Mutating a nanobody against an ABM domain protein

The target, an ABM domain-containing protein from Gammaproteobacteria: MSASQVIRIRARNGQSERLGLRLQQLVEPGLEAPGCLEYQVRRDALEPDLWLVCSQWREAQQMFDYLAGGIQQVFAEVLWRSLAASLEVQDDAG

The starting nanobody: QGQLVESGGGLVQPGGSLRLSCADAGDGFSSYSMAWYRQAPGKERELVARIDSDGSTNYADFVKGRFTISRDNAKSTLYLQMNSLKPEDTAMYYCARVFDYGDYGFEMTYWGQGTRVTVSA

The site comprised a target strand, Ala85 to Asp92, and neighboring helical residues including Leu67, Phe75, Leu79 and Trp80. The binder's CDR3 loop ran along that strand, with Glu107, Thr109 and framework Trp111 pairing with it backbone to backbone. Numbering is sequential along each chain and follows no antibody scheme.

All structures were computed, and each reported effect reflects a prediction of the interface, not a measurement.

The first variant combined Tyr104→Val, Gly105→Leu and Tyr110→Phe, and the predicted consequence was a large loss of binding. Tyr104 had rested on target Leu79 and Trp80, the backbones of Tyr104 and Gly105 had hydrogen-bonded to target Arg12, and Tyr110 had met target Leu67 and Val89. No reliable pose emerged to show which change mattered.

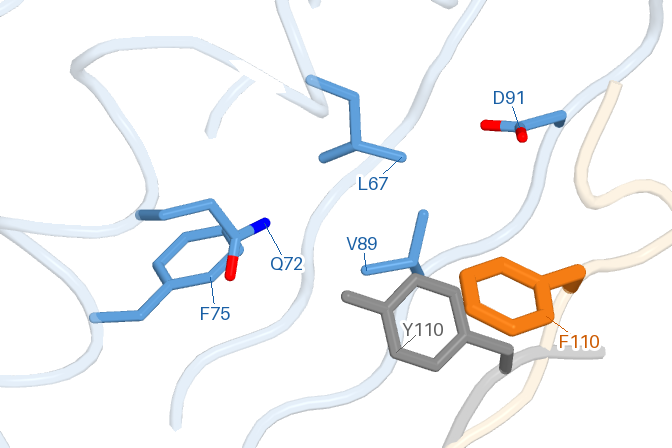
Tyr110→Phe overlaid on the earlier pose, with the old side chain gray, the new one orange and target residues, including Leu67 and Val89, blue. Here and below, any dashes link polar atoms that lie close in one sampled model; the description keeps to bonds found in a majority of the models.

Thr109→Leu was computed to bind worse than the starting design. Thr109 had paired with target Leu87 and Val89 through backbone atoms that leucine shares, so those bonds did not explain the decline, and the new pose was uncertain.

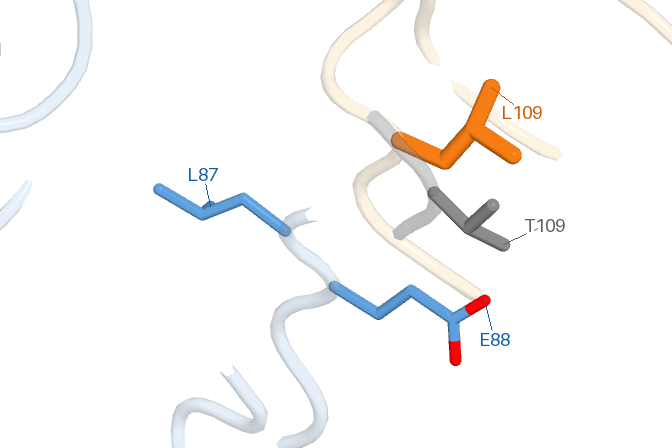
Thr109→Leu beside target Leu87 and Glu88.

Glu107→Phe with Tyr110→Val was predicted to be highly unfavorable. Glu107 had paired with target Ala85 and Leu87. Valine may have been too short to replace Tyr110 against target Leu67, but the variant could not be placed reliably, and either mutation could have been responsible.

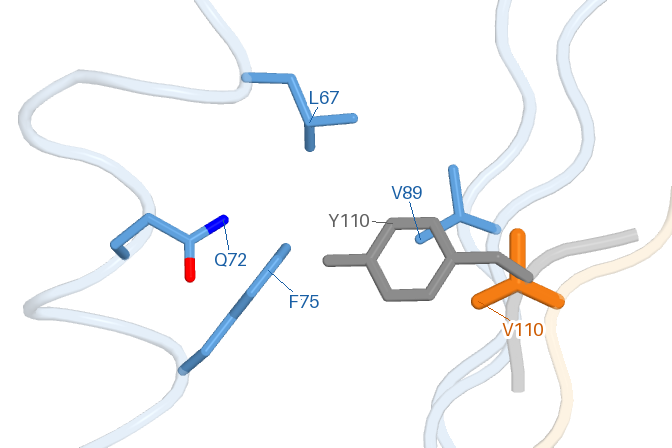
Tyr110→Val overlaid on the earlier pose, near target Leu67, Phe75 and Val89.

Gly105→Tyr with Tyr110→His greatly weakened modelled binding. The pair removed a flexible glycine beside target Arg12 and offered a smaller, more polar ring to target Leu67 and Val89. Either might have unsettled the loop, whose new contacts were unresolved.

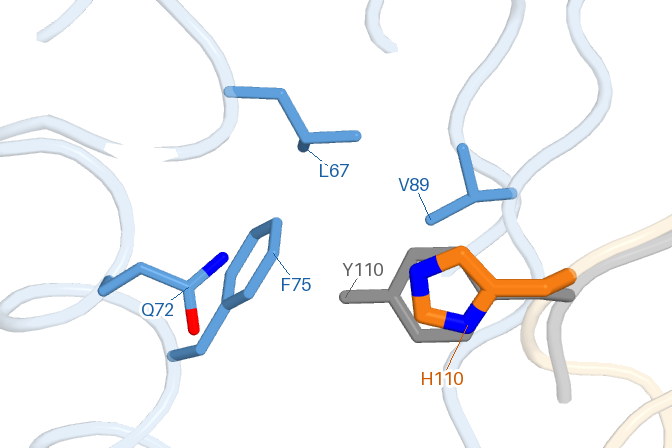
Tyr110→His overlaid on the earlier pose, near target Leu67, Gln72 and Val89.

The variant carrying Tyr101→Phe and Met108→Phe was expected to grip the target far less tightly. Tyr101 had touched target Leu79, and Met108 had lain against target Phe75 and Leu87. Without a dependable pose, the lost hydroxyl at 101 could not be separated from the stiffer side chain at 108.

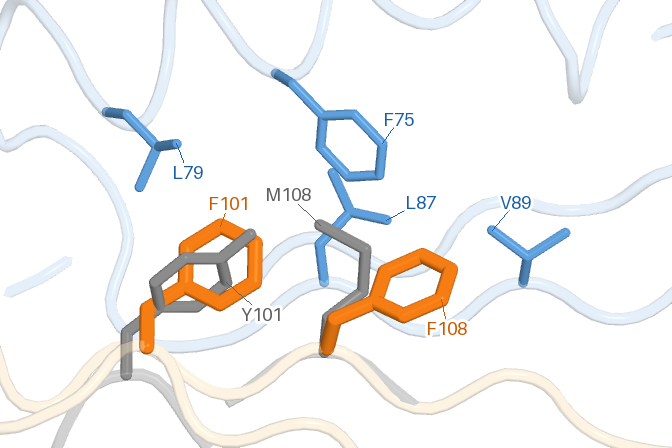
Met108→Phe and Tyr101→Phe with target Phe75, Leu79 and Leu87.

Thr109→Asn brought a large predicted loss. Asparagine favors strand geometry less than threonine does, which may have undermined the pairing with target Leu87 and Val89, although no trustworthy structure supported that inference.

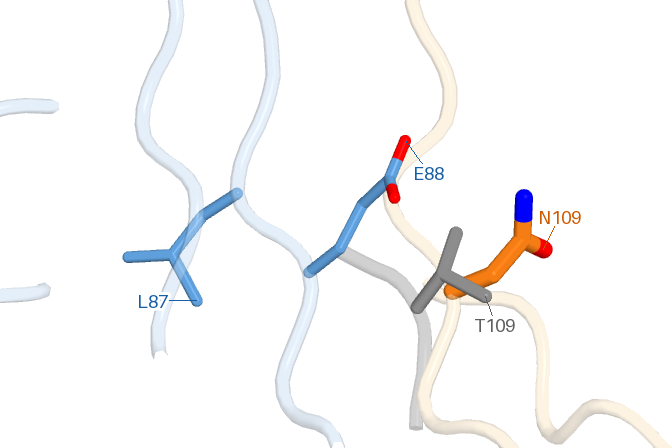
Thr109→Asn overlaid on the earlier pose, beside target Leu87 and Glu88.

Against the starting design, Glu107→Asp was computed to be strongly negative for binding. Aspartate holds the same charge closer to the backbone and is a poorer strand former. It may have disturbed the pairing with target Ala85 and Leu87, though its position remained unclear.

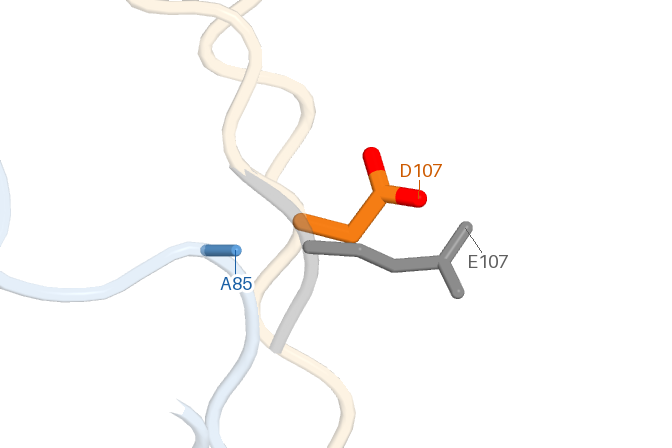
Glu107→Asp beside target Ala85.

Tyr101→Leu had a very unfavorable predicted effect. Leucine is hydrophobic, yet it may have lacked the reach or flat face that tyrosine presented to target Leu79. Its own contacts could not be established.

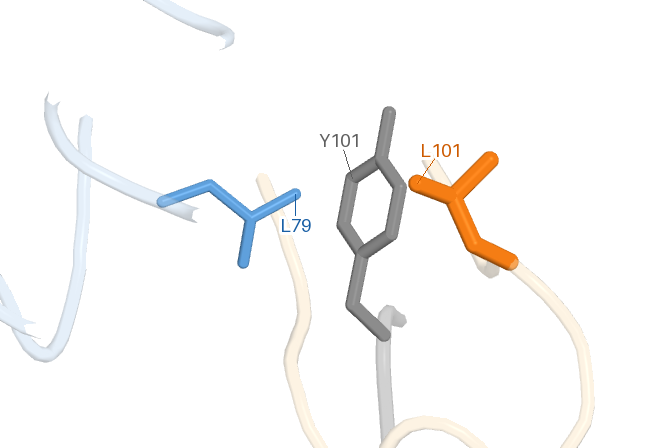
Tyr101→Leu overlaid on the earlier pose, beside target Leu79.

Together, Gly105→Glu, Met108→Trp and Tyr110→Met sharply weakened predicted binding. Tryptophan might have crowded target Phe75 and Leu87, but the variant also gave up the glycine near target Arg12 and the ring on target Leu67. Its uncertain pose left the cause open.

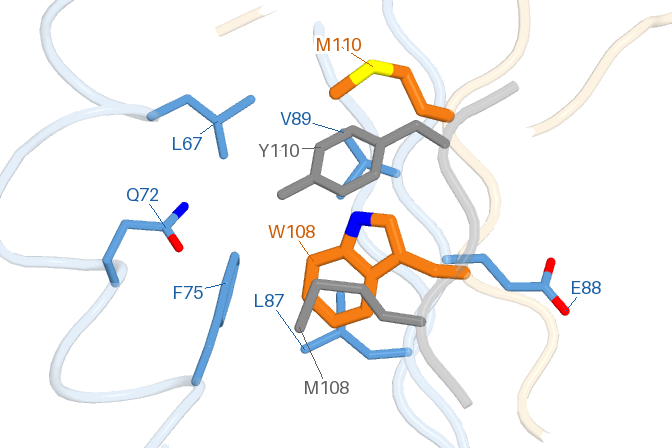
Met108→Trp and Tyr110→Met overlaid on the earlier pose, near target Leu67, Phe75 and Leu87.

With Tyr101→Ile and Tyr104→Arg, the binder was modelled as holding on far more loosely. Both rings that had met target Leu79 were gone, and a charge replaced the one against target Trp80. That plausibly suited this hydrophobic patch poorly, though no clear pose resulted.

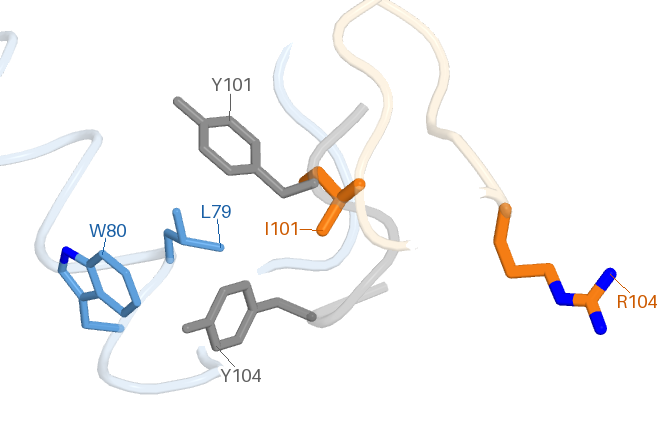
Tyr104→Arg and Tyr101→Ile overlaid on the earlier pose, near target Leu79 and Trp80.

Phe106→Asn, Met108→Tyr and Thr109→Val produced a predicted gain and were carried forward as the best design so far. Phe106 had lain against target Leu79 and Ala84 through Leu87. Asn106 still touched target Leu79 and Ala85, while adding hydrogen bonds to target Arg12 and the Leu79 backbone, suggesting that a small amide suited the polar groups there. Tyr108 kept methionine's contacts with target Phe75 and Leu87 and also reached Val89, while Val109 preserved the strand pairing.

Elsewhere, binder Tyr101 gained contact with target Ala76 and Trp80, and binder Tyr110 with target Asp91. Hydrogen bonds from binder Arg45 to target Gln90 and from binder Gly105 to target Arg12 disappeared. No single mutation could be credited with the gain.

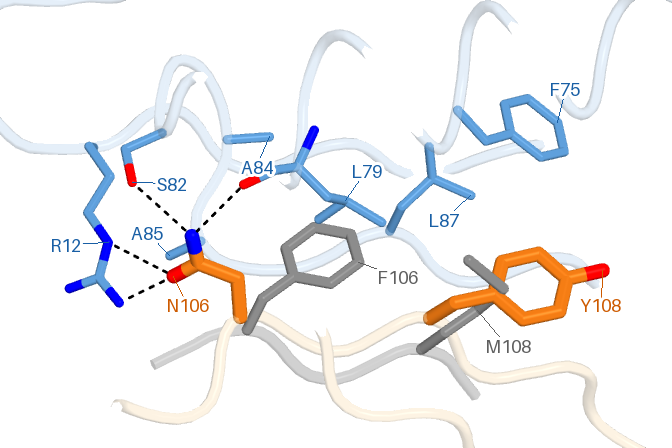
Phe106→Asn and Met108→Tyr with target Arg12, Phe75, Leu79 and Leu87.

Compared with that design, Glu107→Met, Tyr108→Leu and Val109→Leu were computed to bind far worse. All three altered the segment paired with the target strand, and Leu108 removed the ring spanning target Phe75, Leu87 and Val89. Lost packing was one possible cause, but the new arrangement was unresolved.

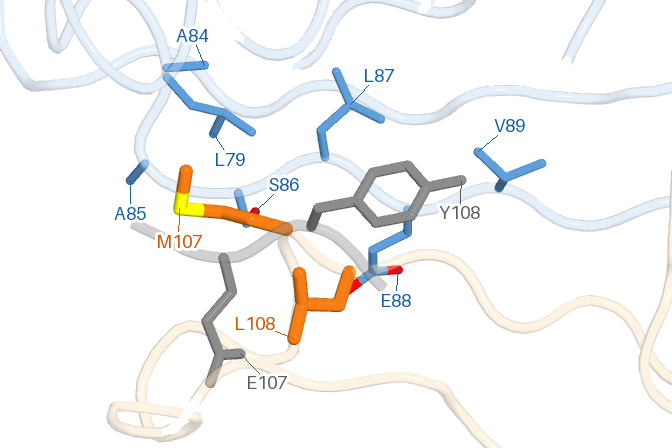
Glu107→Met and Tyr108→Leu overlaid on the earlier pose, along target Ala84 to Val89.

The combination of Tyr101→Val, Gly102→Val and Tyr110→His was strongly unfavorable in the prediction. Gly102 had only grazed target Trp80, whereas Tyr101 had covered target Ala76, Leu79 and Trp80, and Tyr110 had added a hydrogen bond with target Asp91 to its packing. Shrinking the tyrosines or stiffening the loop could have mattered; no firm pose distinguished these possibilities.

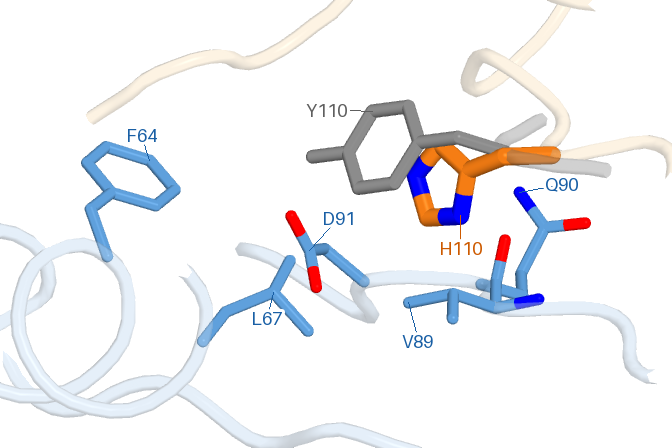
Tyr110→His overlaid on the earlier pose, near target Leu67, Val89 and Asp91.

Tyr101→Arg greatly weakened computed binding. A flexible, charged side chain was probably a poor substitute for a ring against target Ala76, Leu79 and Trp80, though its placement was uncertain. As with leucine earlier, the result suggested a preference for tyrosine here.

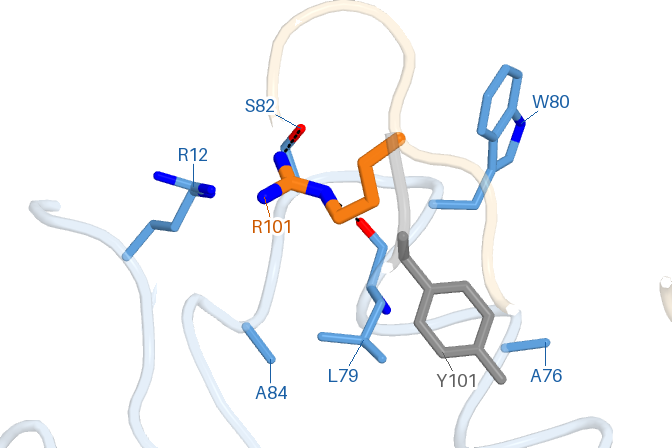
Tyr101→Arg with target Ala76, Leu79 and Trp80.

The Glu107→Lys form was predicted to grip more tightly and became the best design so far. Its backbone bonds to target Ala85 and Leu87 were unchanged, so direct contacts did not explain the gain. A positive charge may have better suited a target strand bearing Glu88, Asp91 and Asp92, an inference compatible with the earlier aspartate result.

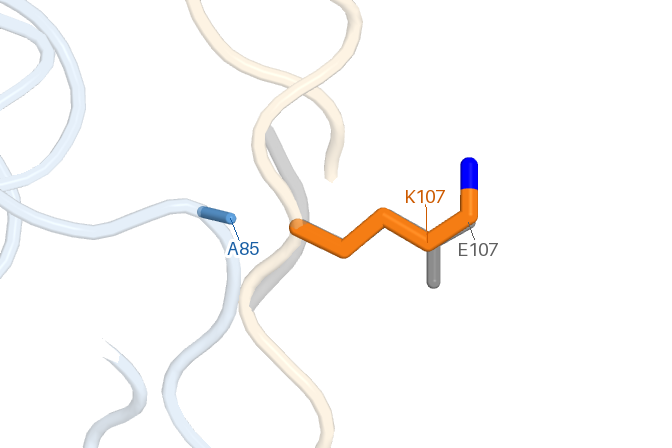
Glu107→Lys beside target Ala85.

Tyr101→Thr, Asn106→Asp and Val109→Ile led to a large modelled loss. In the best design so far, Asn106 hydrogen-bonded to target Arg12 and Ser82 and to the backbone of target Leu79 and Ala84. Aspartate lacks the amide's hydrogen-bond donor and might have broken that network. However, the variant also removed the Tyr101 ring and enlarged the side chain against target Glu88, and it yielded no reliable pose.

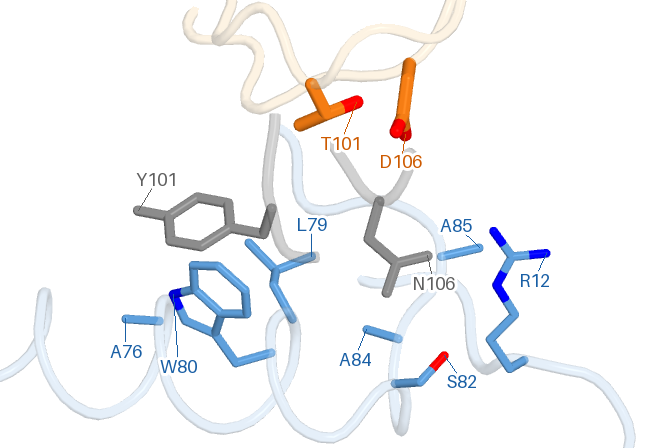
Asn106→Asp and Tyr101→Thr overlaid on the earlier pose, near target Arg12, Leu79 and Ser82.

Asp100→Glu with Val109→Phe was computed to improve on the best design so far, and both were kept. Neither residue at 100 made lasting contact with the target. Phe109, like valine, paired with target Leu87 and Val89 and leaned on Glu88, while binder Trp111 lost its packing against that glutamate. The ring may have covered target Glu88 more fully, but neither mutation was tested alone.

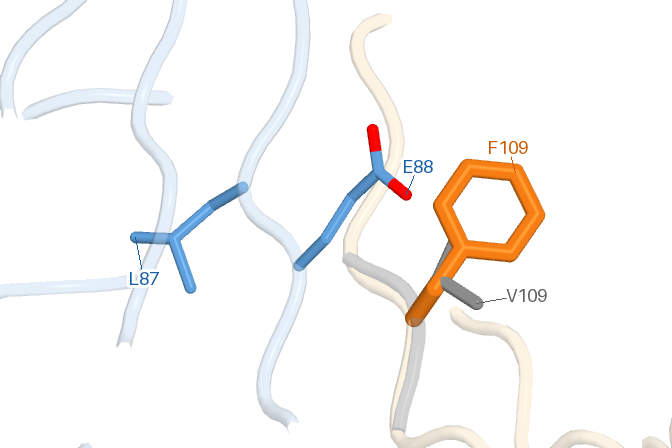
Val109→Phe beside target Leu87 and Glu88.

The best design overall carried Asp100→Glu, Phe106→Asn, Glu107→Lys, Met108→Tyr and Thr109→Phe. It had a confidently modelled interface and was predicted to bind far better than the starting nanobody.

Its sequence: QGQLVESGGGLVQPGGSLRLSCADAGDGFSSYSMAWYRQAPGKERELVARIDSDGSTNYADFVKGRFTISRDNAKSTLYLQMNSLKPEDTAMYYCARVFEYGDYGNKYFYWGQGTRVTVSA

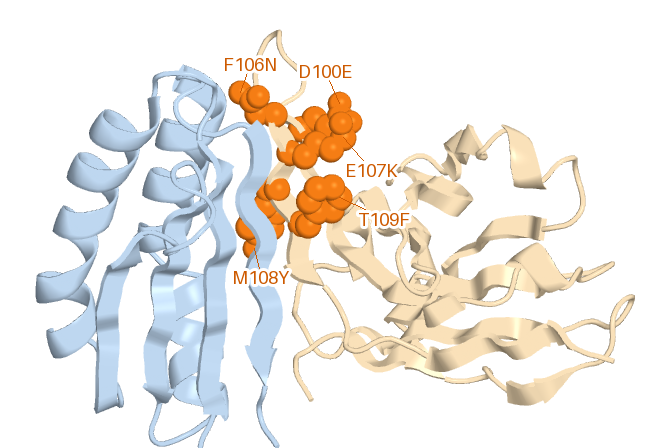
The final complex, with the target pale blue, the binder pale orange and side chains that differ from the start as orange spheres.

Against this target, the predictions favored a binder whose backbone at 107, 109 and 111 paired with target Ala85, Leu87 and Val89. Around that pairing they favored tyrosines: at 101 against target Ala76, Leu79 and Trp80, at 108 against target Phe75, Leu87 and Val89, and at 110 against target Leu67, Val89 and Asp91. The preferred design also had a neutral amide at 106 near target Arg12 and Ser82, lysine at 107, and phenylalanine at 109 over target Glu88.

Single mutations argued against leucine or arginine at 101, aspartate at 107, and leucine or asparagine at 109, so hydrophobicity alone was a poor guide. The choices at 106 and 108, and phenylalanine at 109, rested on combined mutations and were less certain. So did the case for keeping Tyr104, Gly105 and Tyr110, although every variant that replaced any of them was predicted to bind far worse.